Designing a minibinder against the CH domain of fimbrin-3

The binder covered a mostly helical surface on a calponin-homology (CH) domain of Arabidopsis thaliana fimbrin-3. This patch combined two tyrosines and several aliphatic side chains with charged and polar residues. All structures and outcomes here were computed by a model, not measured, and real binding may differ.

Target sequence: LPPEKVLLKWMNFHLKKGGYKKTVGNFSSDLKDAQAYAYLLNVLAPEHCDPATLNAEDDLERANMVLEHAERMNCKRYLTAEEIVEGSSYLNLAFVAQIFHERN

Starting binder, 82 residues: MEELKRKGREAAKNEKAARAFIKELIKRFEEAKKSGDKDTMKELLEYAEIAKNGIKGYSDPADKKALEIILELILSIILSQV

Co-folded model of the target and the binder:
Amino acid sequence: LPPEKVLLKWMNFHLKKGGYKKTVGNFSSDLKDAQAYAYLLNVLAPEHCDPATLNAEDDLERANMVLEHAERMNCKRYLTAEEIVEGSSYLNLAFVAQIFHERN
Amino acid sequence: MEELKRKGREAAKNEKAARAFIKELIKRFEEAKKSGDKDTMKELLEYAEIAKNGIKGYSDPADKKALEIILELILSIILSQV
Repeated sequence: LPPEKVLLKWMNFHLKKGGYKKTVGNFSSDLKDAQAYAYLLNVLAPEHCDPATLNAEDDLERANMVLEHAERMNCKRYLTAEEIVEGSSYLNLAFVAQIFHERN
Repeated sequence: MEELKRKGREAAKNEKAARAFIKELIKRFEEAKKSGDKDTMKELLEYAEIAKNGIKGYSDPADKKALEIILELILSIILSQV
């Protein structure tokens, strides 16, 4: 199984546990609003997450909060919030791989 | 491509340099994939291997492991295209 498919399967498993209603099928358009990331981190590391993240007013603000929470769990800043919102596919893939390494 | 090769060598310096390299590596790979430029993809593999070897010398094991995982992932994806 290609590594990007392994990461999607792993991500969707935890997202379903966290109540996220969509299936993430790619590392671009399905991640731009940072909502999947917010749900994922709340499942994997609730102790590092501000509950306000799920209710943030805009996508860039939510993406910034996601990156801050990921840093708290040792995912050093690898990409910018702008790159999440732009849907930068392989940068998002790299970020998910970081999260996987820290919490799988 | 000359600047990217230099950035691949500079990845040995610190994780910030390695991140800069990986971002540019990804950009160049996306362009090469879009145009079907397999010769460029092969050059990108070379530069990624240089960076991976440089990262092996890191003293911080968390930085080393995180960056190695990302580079191995990108290498695997590029290899699948050539």

Two binder helices formed the starting interface. From helix 2, R19 and I22 met the target's loop residue Y78, while I26, F29, E30 and K33 gathered around target Y90. From helix 4, K65 and I69 touched target H101, I70 touched target Y78 and Q98, L73 lay against target P3 and L93, and I77 reached target Y90. Each candidate was made from the best design so far and compared with it.

1. The first mutation was K to R at position 23, in helix 2, where the lysine formed a salt bridge with target E83. Predicted affinity rose, and the mutation was kept. The arginine retained the bridge, lay against target Y78 and hydrogen-bonded to its backbone. Its broad guanidinium group, with several hydrogen bond donors, probably let it serve both partners at once.

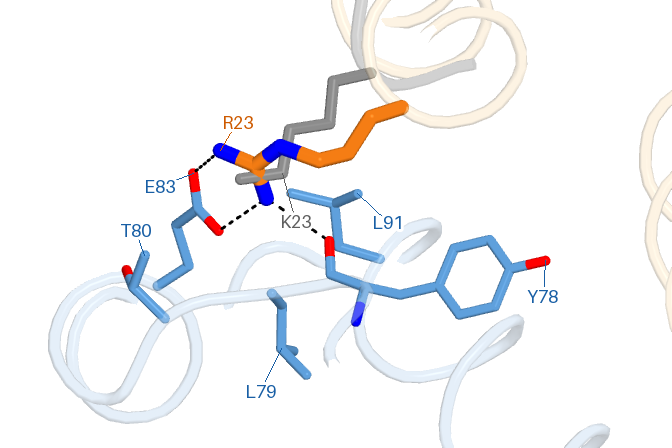
K to R at position 23, with the old side chain gray, the new one orange, and target Y78, L79, T80, E83 and L91 blue. In every panel, a dashed line is a polar contact in that particular model; the text counts only contacts that most of the models share.

2. This candidate carried A to E at position 20, a helix 2 site with no lasting target contact. The modelled interaction got stronger, so E20 was carried forward. The glutamate made no stable contact either, leaving the gain unexplained by the interface.

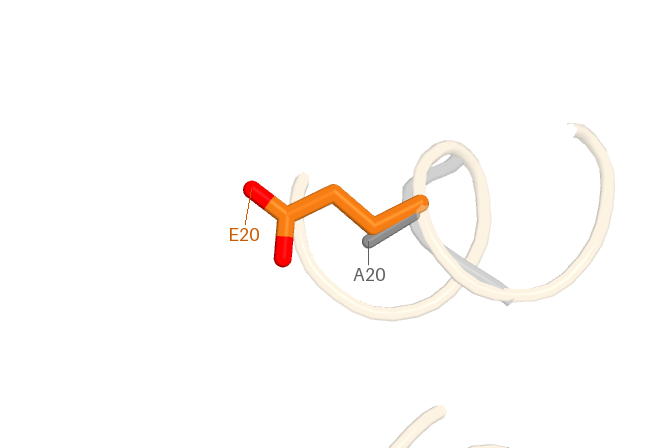
A to E at position 20, with no target residue near enough to draw.

3. In helix 4, A to I at position 62 replaced an alanine that did not engage the target. Predicted binding was reduced, and the alanine stayed. The isoleucine only grazed target H101. Elsewhere, binder E15 gained a salt bridge to target K76, while binder I70 lost contact with target A94. A bulky, beta-branched residue here may have shifted how the helix sat.

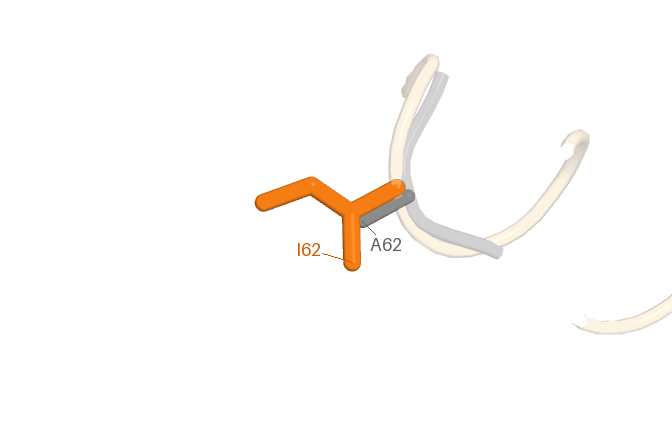
A to I at position 62, with no target residue in drawing range.

4. Three helix 4 mutations came together: A to I at position 62, A to I at position 66, and L to V at position 73. A62 had no regular partner, A66 brushed target H101, and L73 rested on target P3 and L93. Predicted affinity fell sharply, and the candidate was dropped. The model could not place the binder reliably, so new contacts could not be read. Shortening L73 may have left a hydrophobic gap, but that mutation was never tested alone.

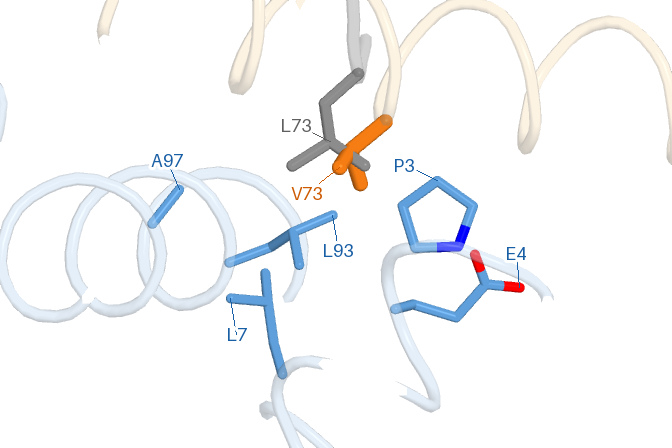
L to V at position 73, with target P3, E4, L7, L93 and A97.

5. The mutation I to V at position 55 shortened a helix 3 residue that had no consistent target contact. The predicted effect was strongly negative, and I55 was retained. The valine also stayed off the target, but binder I70 lost its contact with target A94. The missing methyl group may have supported the binder's own fold and thus the placement of helix 4.

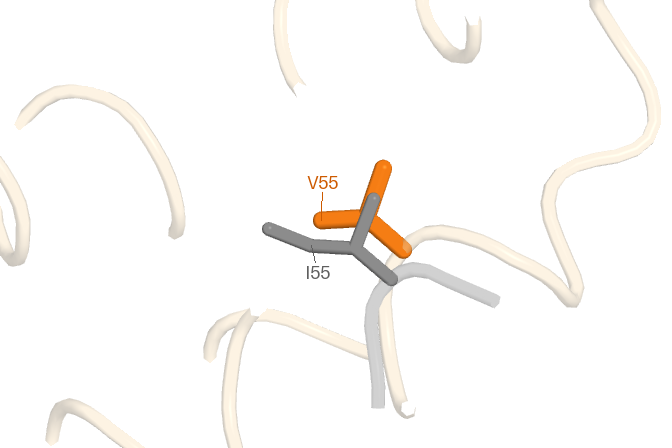
I to V at position 55, with no target residue close enough to show.

6. This candidate combined K to E at position 33 with A to I at positions 62 and 66. K33, in helix 2, hydrogen-bonded to target Y90, and of the two alanines only A66 reached the target, lightly, at H101. The modelled interaction got much weaker, and nothing was kept. E33 still bonded to target Y90, I66 leaned on target H101, and I62 found no partner. Binder E30 gained a hydrogen bond to target S88 and binder D63 a salt bridge to target K76. However, binder I70 lost target Q98, and binder R19 came near target K76, where like charges may have repelled.

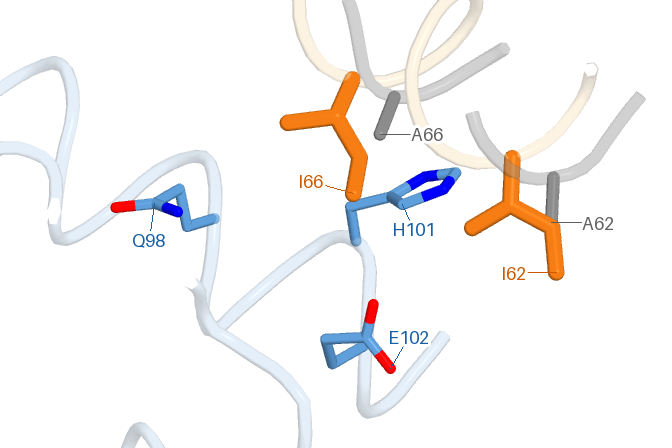
A to I at positions 66 and 62, with target Q98, H101 and E102.

7. In helix 2, I to V at position 26 altered a side chain that lay against target Y90 and L91. Predicted binding was greatly reduced, so the isoleucine stayed. The valine touched the same residues, and binder R23 gained contact with target L91. The smaller side chain probably filled this hydrophobic space less well, even though its neighbours were the same.

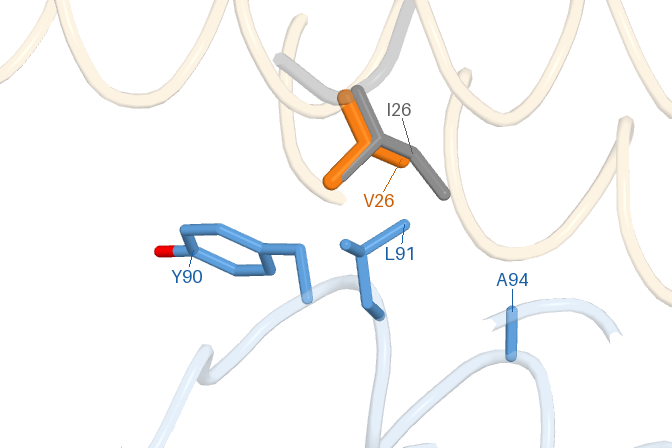
I to V at position 26, with target Y90, L91 and A94.

8. Here F to L at position 29 accompanied A to I at positions 62 and 66. F29, in helix 2, rested on target Y90, A62 had no partner, and A66 skimmed target H101. The set was predicted to destabilize the complex severely and was discarded. L29 kept the tyrosine contact, I66 settled against target H101, and I62 grazed target H101 and E102. Polar links to target K76 and S88 appeared, but binder K27 lost its salt bridge to target E83 and binder I70 lost target Q98. I62, unfavorable alone, was a plausible contributor.

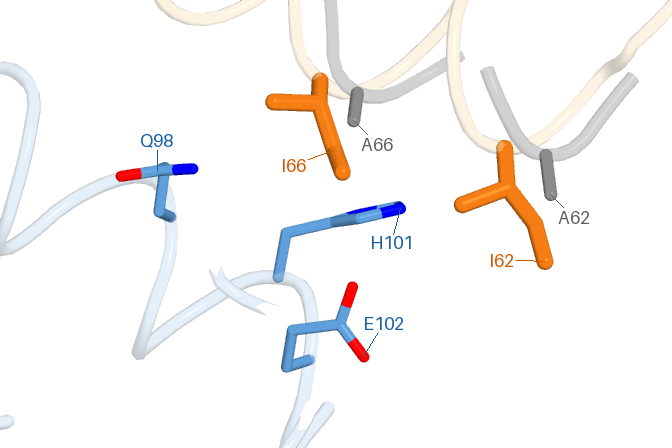
A to I at positions 66 and 62, beside target Q98, H101 and E102.

9. The mutations were R to K at position 19, K to R at position 33, and I to E at position 77. R19 lay against target K76 and Y78, while K33 and I77 both met target Y90. Predicted affinity fell steeply, and all three were rejected. No dependable binding arrangement emerged. Placing a charge at the hydrophobic contact of position 77 may have been costly, though its share could not be separated.

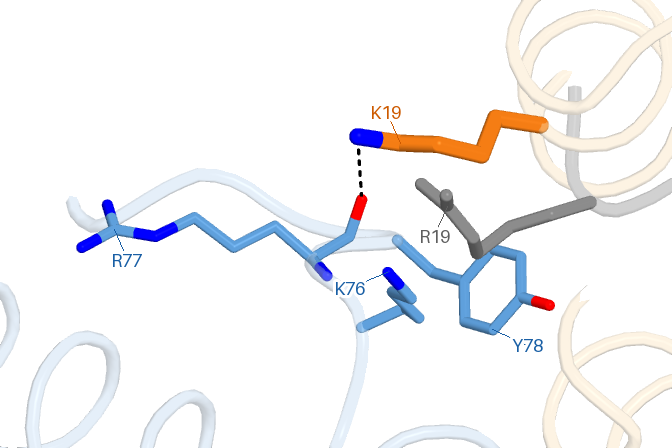
R to K at position 19, with target K76, R77 and Y78.

10. Helix 2 received E to K at position 15, R to V at position 19, and E to D at position 30. E15 touched target K76, R19 touched target K76 and Y78, and E30 lay against target Y90 and bonded to its backbone. The modelled interaction became far weaker, and the candidate was set aside. The binder's placement was uncertain. A lysine facing target K76 could have been repelled, and the two shorter side chains may have lacked reach.

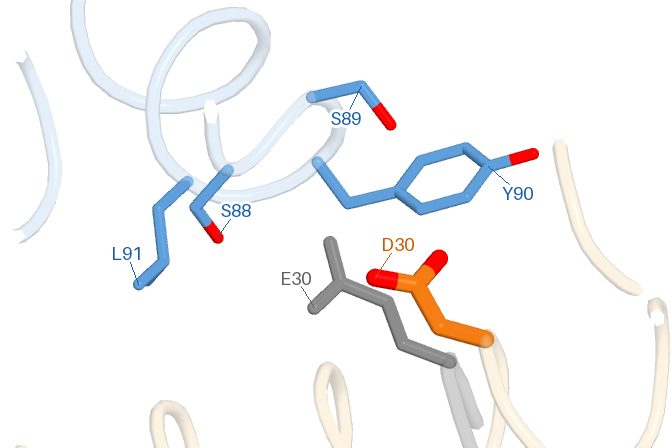
E to D at position 30, with target S88, S89, Y90 and L91.

11. The single mutation R to N at position 23 replaced the arginine that linked target Y78 and E83. Predicted binding was drastically reduced, and R23 remained. The model settled on no trustworthy complex. Asparagine is short and neutral, so it could not supply the salt bridge and probably could not span both partners.

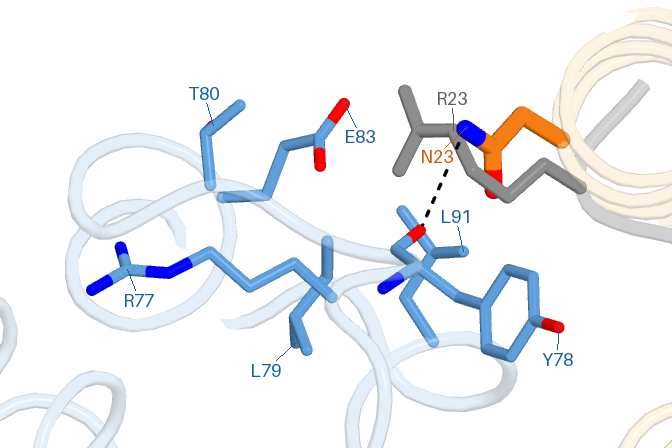
R to N at position 23, with target R77, Y78, L79, T80, E83 and L91.

12. This candidate joined E to M at position 15, R to K at position 23, and E to R at position 30. On the target, E15 had touched K76, R23 had held Y78 and E83, and E30 had met Y90. The predicted effect was heavily negative, and none was kept. The binding geometry was too uncertain to interpret. Restoring lysine undid the first mutation, and removing two acidic residues may have added to the cost.

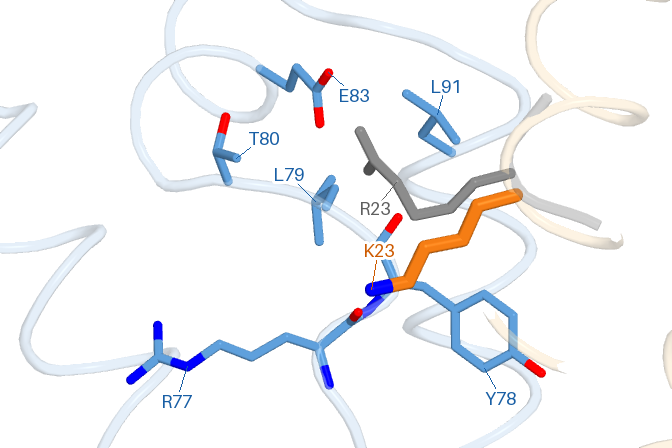
R to K at position 23, overlaid on the earlier design's pose, with target R77, Y78, L79, T80, E83 and L91.

13. The mutations F to L at position 29, K to E at position 33, and A to I at position 66 were combined. F29 and K33 contacted target Y90, and A66 just reached target H101. Predicted affinity rose, making this the best design so far. L29 stayed on target Y90, E33 both bonded to and lay against it, and I66 covered target Q98 and H101. Binder E15 and D63 gained salt bridges to target K76, and binder E30 bonded to target S88, although binder I70 lost target Q98. Candidates 6 and 8 each held two of these mutations alongside I62, which suggested that I62 had hindered them. No single mutation could be credited.

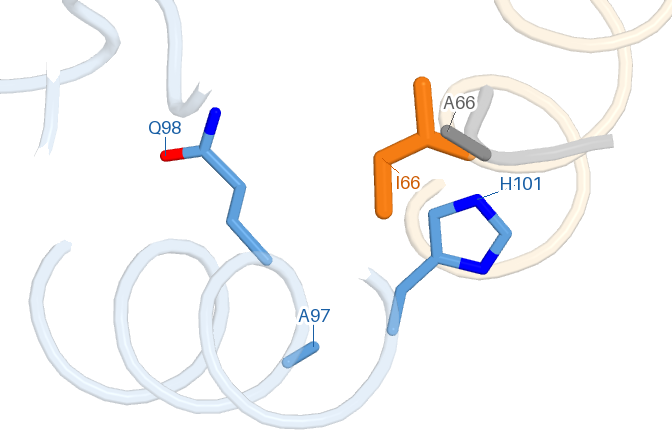
A to I at position 66, with target A97, Q98 and H101.

14. Next came G to A at position 54, I to L at position 69, and I to V at position 77. G54, in helix 3, had no target partner, whereas I69 touched target H101 and I77 target Y90. Predicted binding was much reduced, and the set was dropped. A54 stayed off the target, L69 moved to target A97, and V77 met target E4 and Y90. Binder L73 and I74 gained contacts, but binder L29 left target Y90, binder E30 lost its bond to that residue's backbone, and binder D63 lost its salt bridge. The added methyl at position 54 may have crowded the binder's helices.

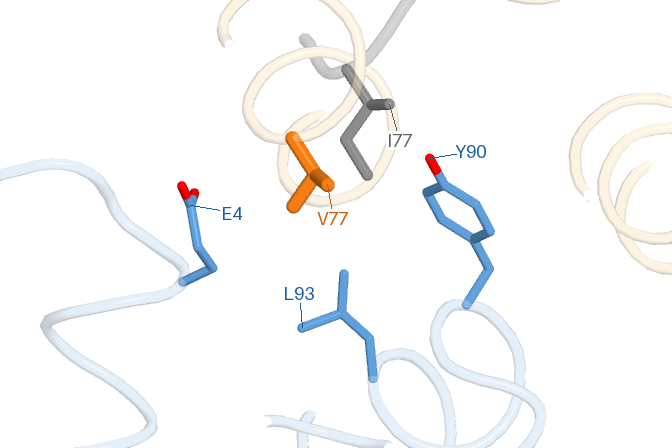
I to V at position 77, with target E4, Y90 and L93.

15. This candidate carried A to L at position 18 and R to H at position 28 in helix 2, plus E to S at position 72 in helix 4. None of the old residues held a target contact. The modelled interaction got much weaker, and the mutations were not retained. The new residues held none either. Binder L67 gained target Y78, but binder R19, K27 and K65 lost their links to target K76, E83 and H101, respectively. The effect was probably indirect, through the binder's shape.

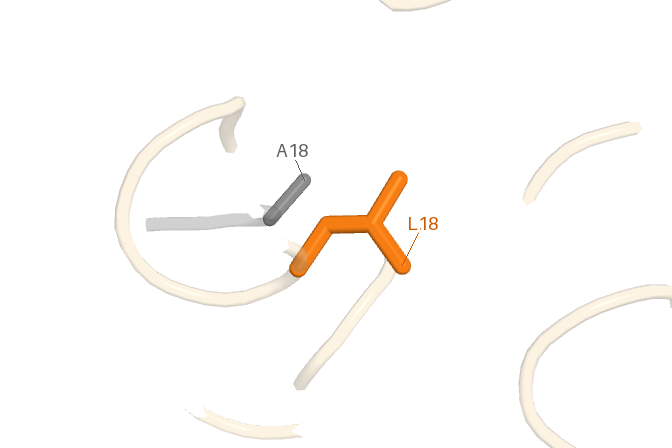
A to L at position 18, with no target residue near enough to appear.

16. Here R to H at position 28 accompanied I to L at position 69 and I to V at position 77. R28 had no target partner, I69 rested on target H101, and I77 on target Y90. The combination was predicted to stabilize the complex and was carried forward. H28 stayed off the target, L69 met target A97, and V77 met target E4 and Y90. Binder L73 gained target E4 and L7, and binder I74 gained target Y90. This broader fit of helix 4 may have outweighed the contacts that binder R19, R23 and K27 lost with target K76, Y78 and E83. Candidate 14 shared both helix 4 mutations, so the difference lay in omitting A54, adding H28, or both.

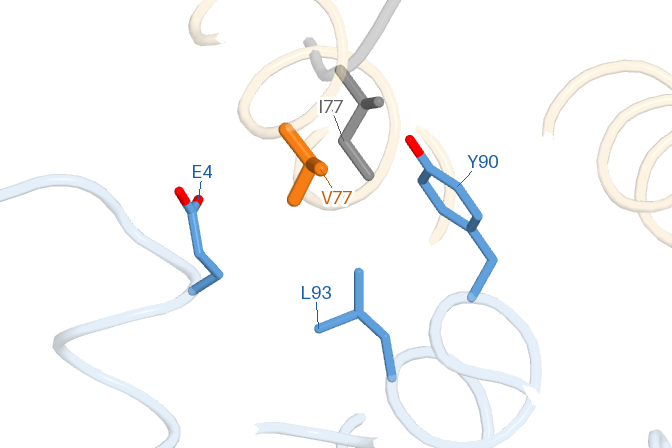
I to V at position 77, beside target E4, Y90 and L93.

17. The mutation V to N at position 82 changed the binder's terminal loop residue, which had no persistent target contact. Predicted affinity fell, and the valine stayed. The asparagine found no partner, and neighbouring binder Q81 lost its hydrogen bond to target Y90, perhaps because the end of helix 4 had loosened.

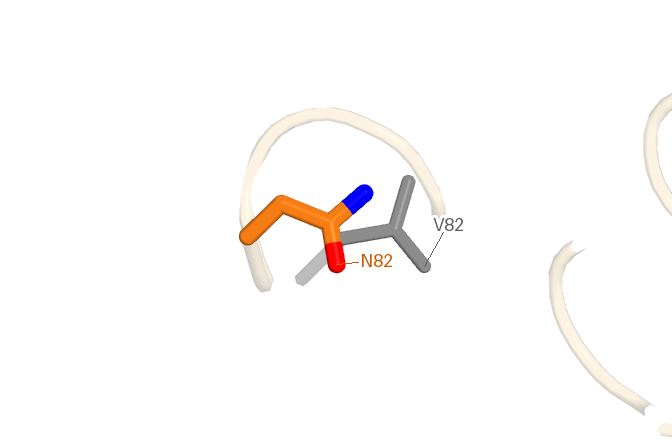
V to N at position 82, with no target residue close enough to draw.

18. The mutations were A to G at position 48 in helix 3, with L to P at position 75 and V to F at position 77 in helix 4. Only V77 had touched the target, at E4 and Y90. The predicted effect was negative, and the candidate was not kept. G48 and P75 made no stable target contact, while F77 reached target E4, F27, S89, Y90 and L93. The helix 2 contacts lost in candidate 16 returned, but binder Q81 lost its bond to target Y90. Glycine and proline both tend to disrupt helices, which may have masked any benefit from phenylalanine.

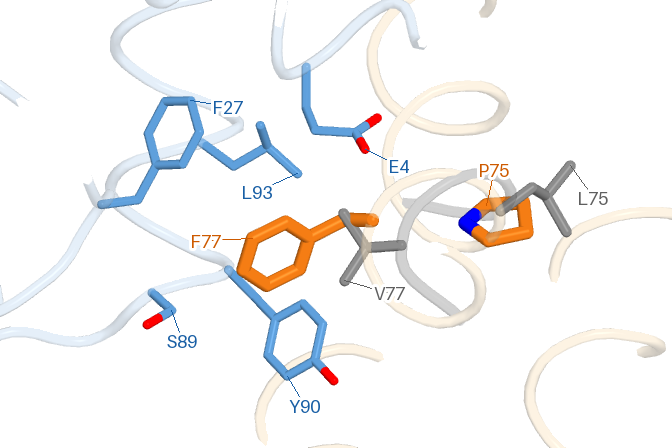
V to F at position 77 and L to P at position 75, with target E4, F27, S89, Y90 and L93.

Candidate 16 was the best overall, with predicted binding greatly improved over the start. Its new residues were E20, R23, H28, L29, E33, I66, L69 and V77.

Final sequence: MEELKRKGREAAKNEKAAREFIRELIKHLEEAEKSGDKDTMKELLEYAEIAKNGIKGYSDPADKKILELILELILSVILSQV

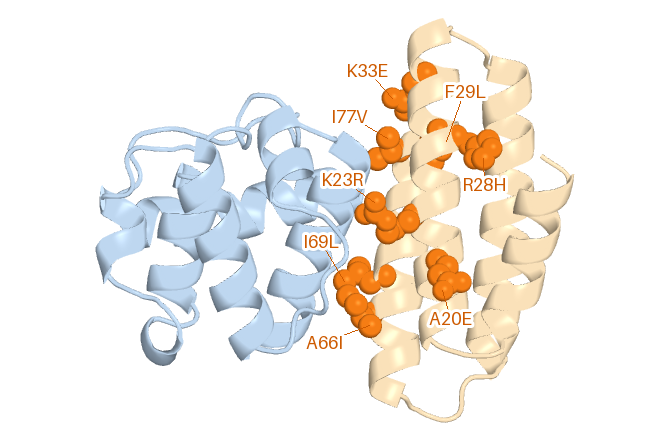
The whole final complex, with the target pale blue, the binder pale orange, and side chains that differ from the start as orange spheres.

On binder helix 2, the predictions favored arginine at position 23, long and charged enough to join target E83 to the backbone of target Y78. They also favored isoleucine over the smaller valine at position 26, against target Y90 and L91. Single mutations supported both preferences. Around them, binder E15 paired with target K76, binder R19 and I22 covered target Y78, and the hydrophobic L29 and hydrogen-bonding E33 met target Y90.

On helix 4, the favored design offered an aliphatic face, judged only in combinations: I66 on target Q98 and H101, L69 on target A97, I70 on target Y78 and A94, L73 among target P3, E4, L7 and L93, and I74 and V77 on target Y90. Binder S76 and Q81 added hydrogen bonds to target E4 and Y90, respectively.

Away from the direct contacts, the predictions favored glutamate at position 20 and disfavored valine at 55, isoleucine at 62 and asparagine at 82. With less certainty, because the mutations came in groups, they argued against positive charge at positions 15 and 30, a shorter residue at 73, a charge at 77, and new glycine or proline within the helices.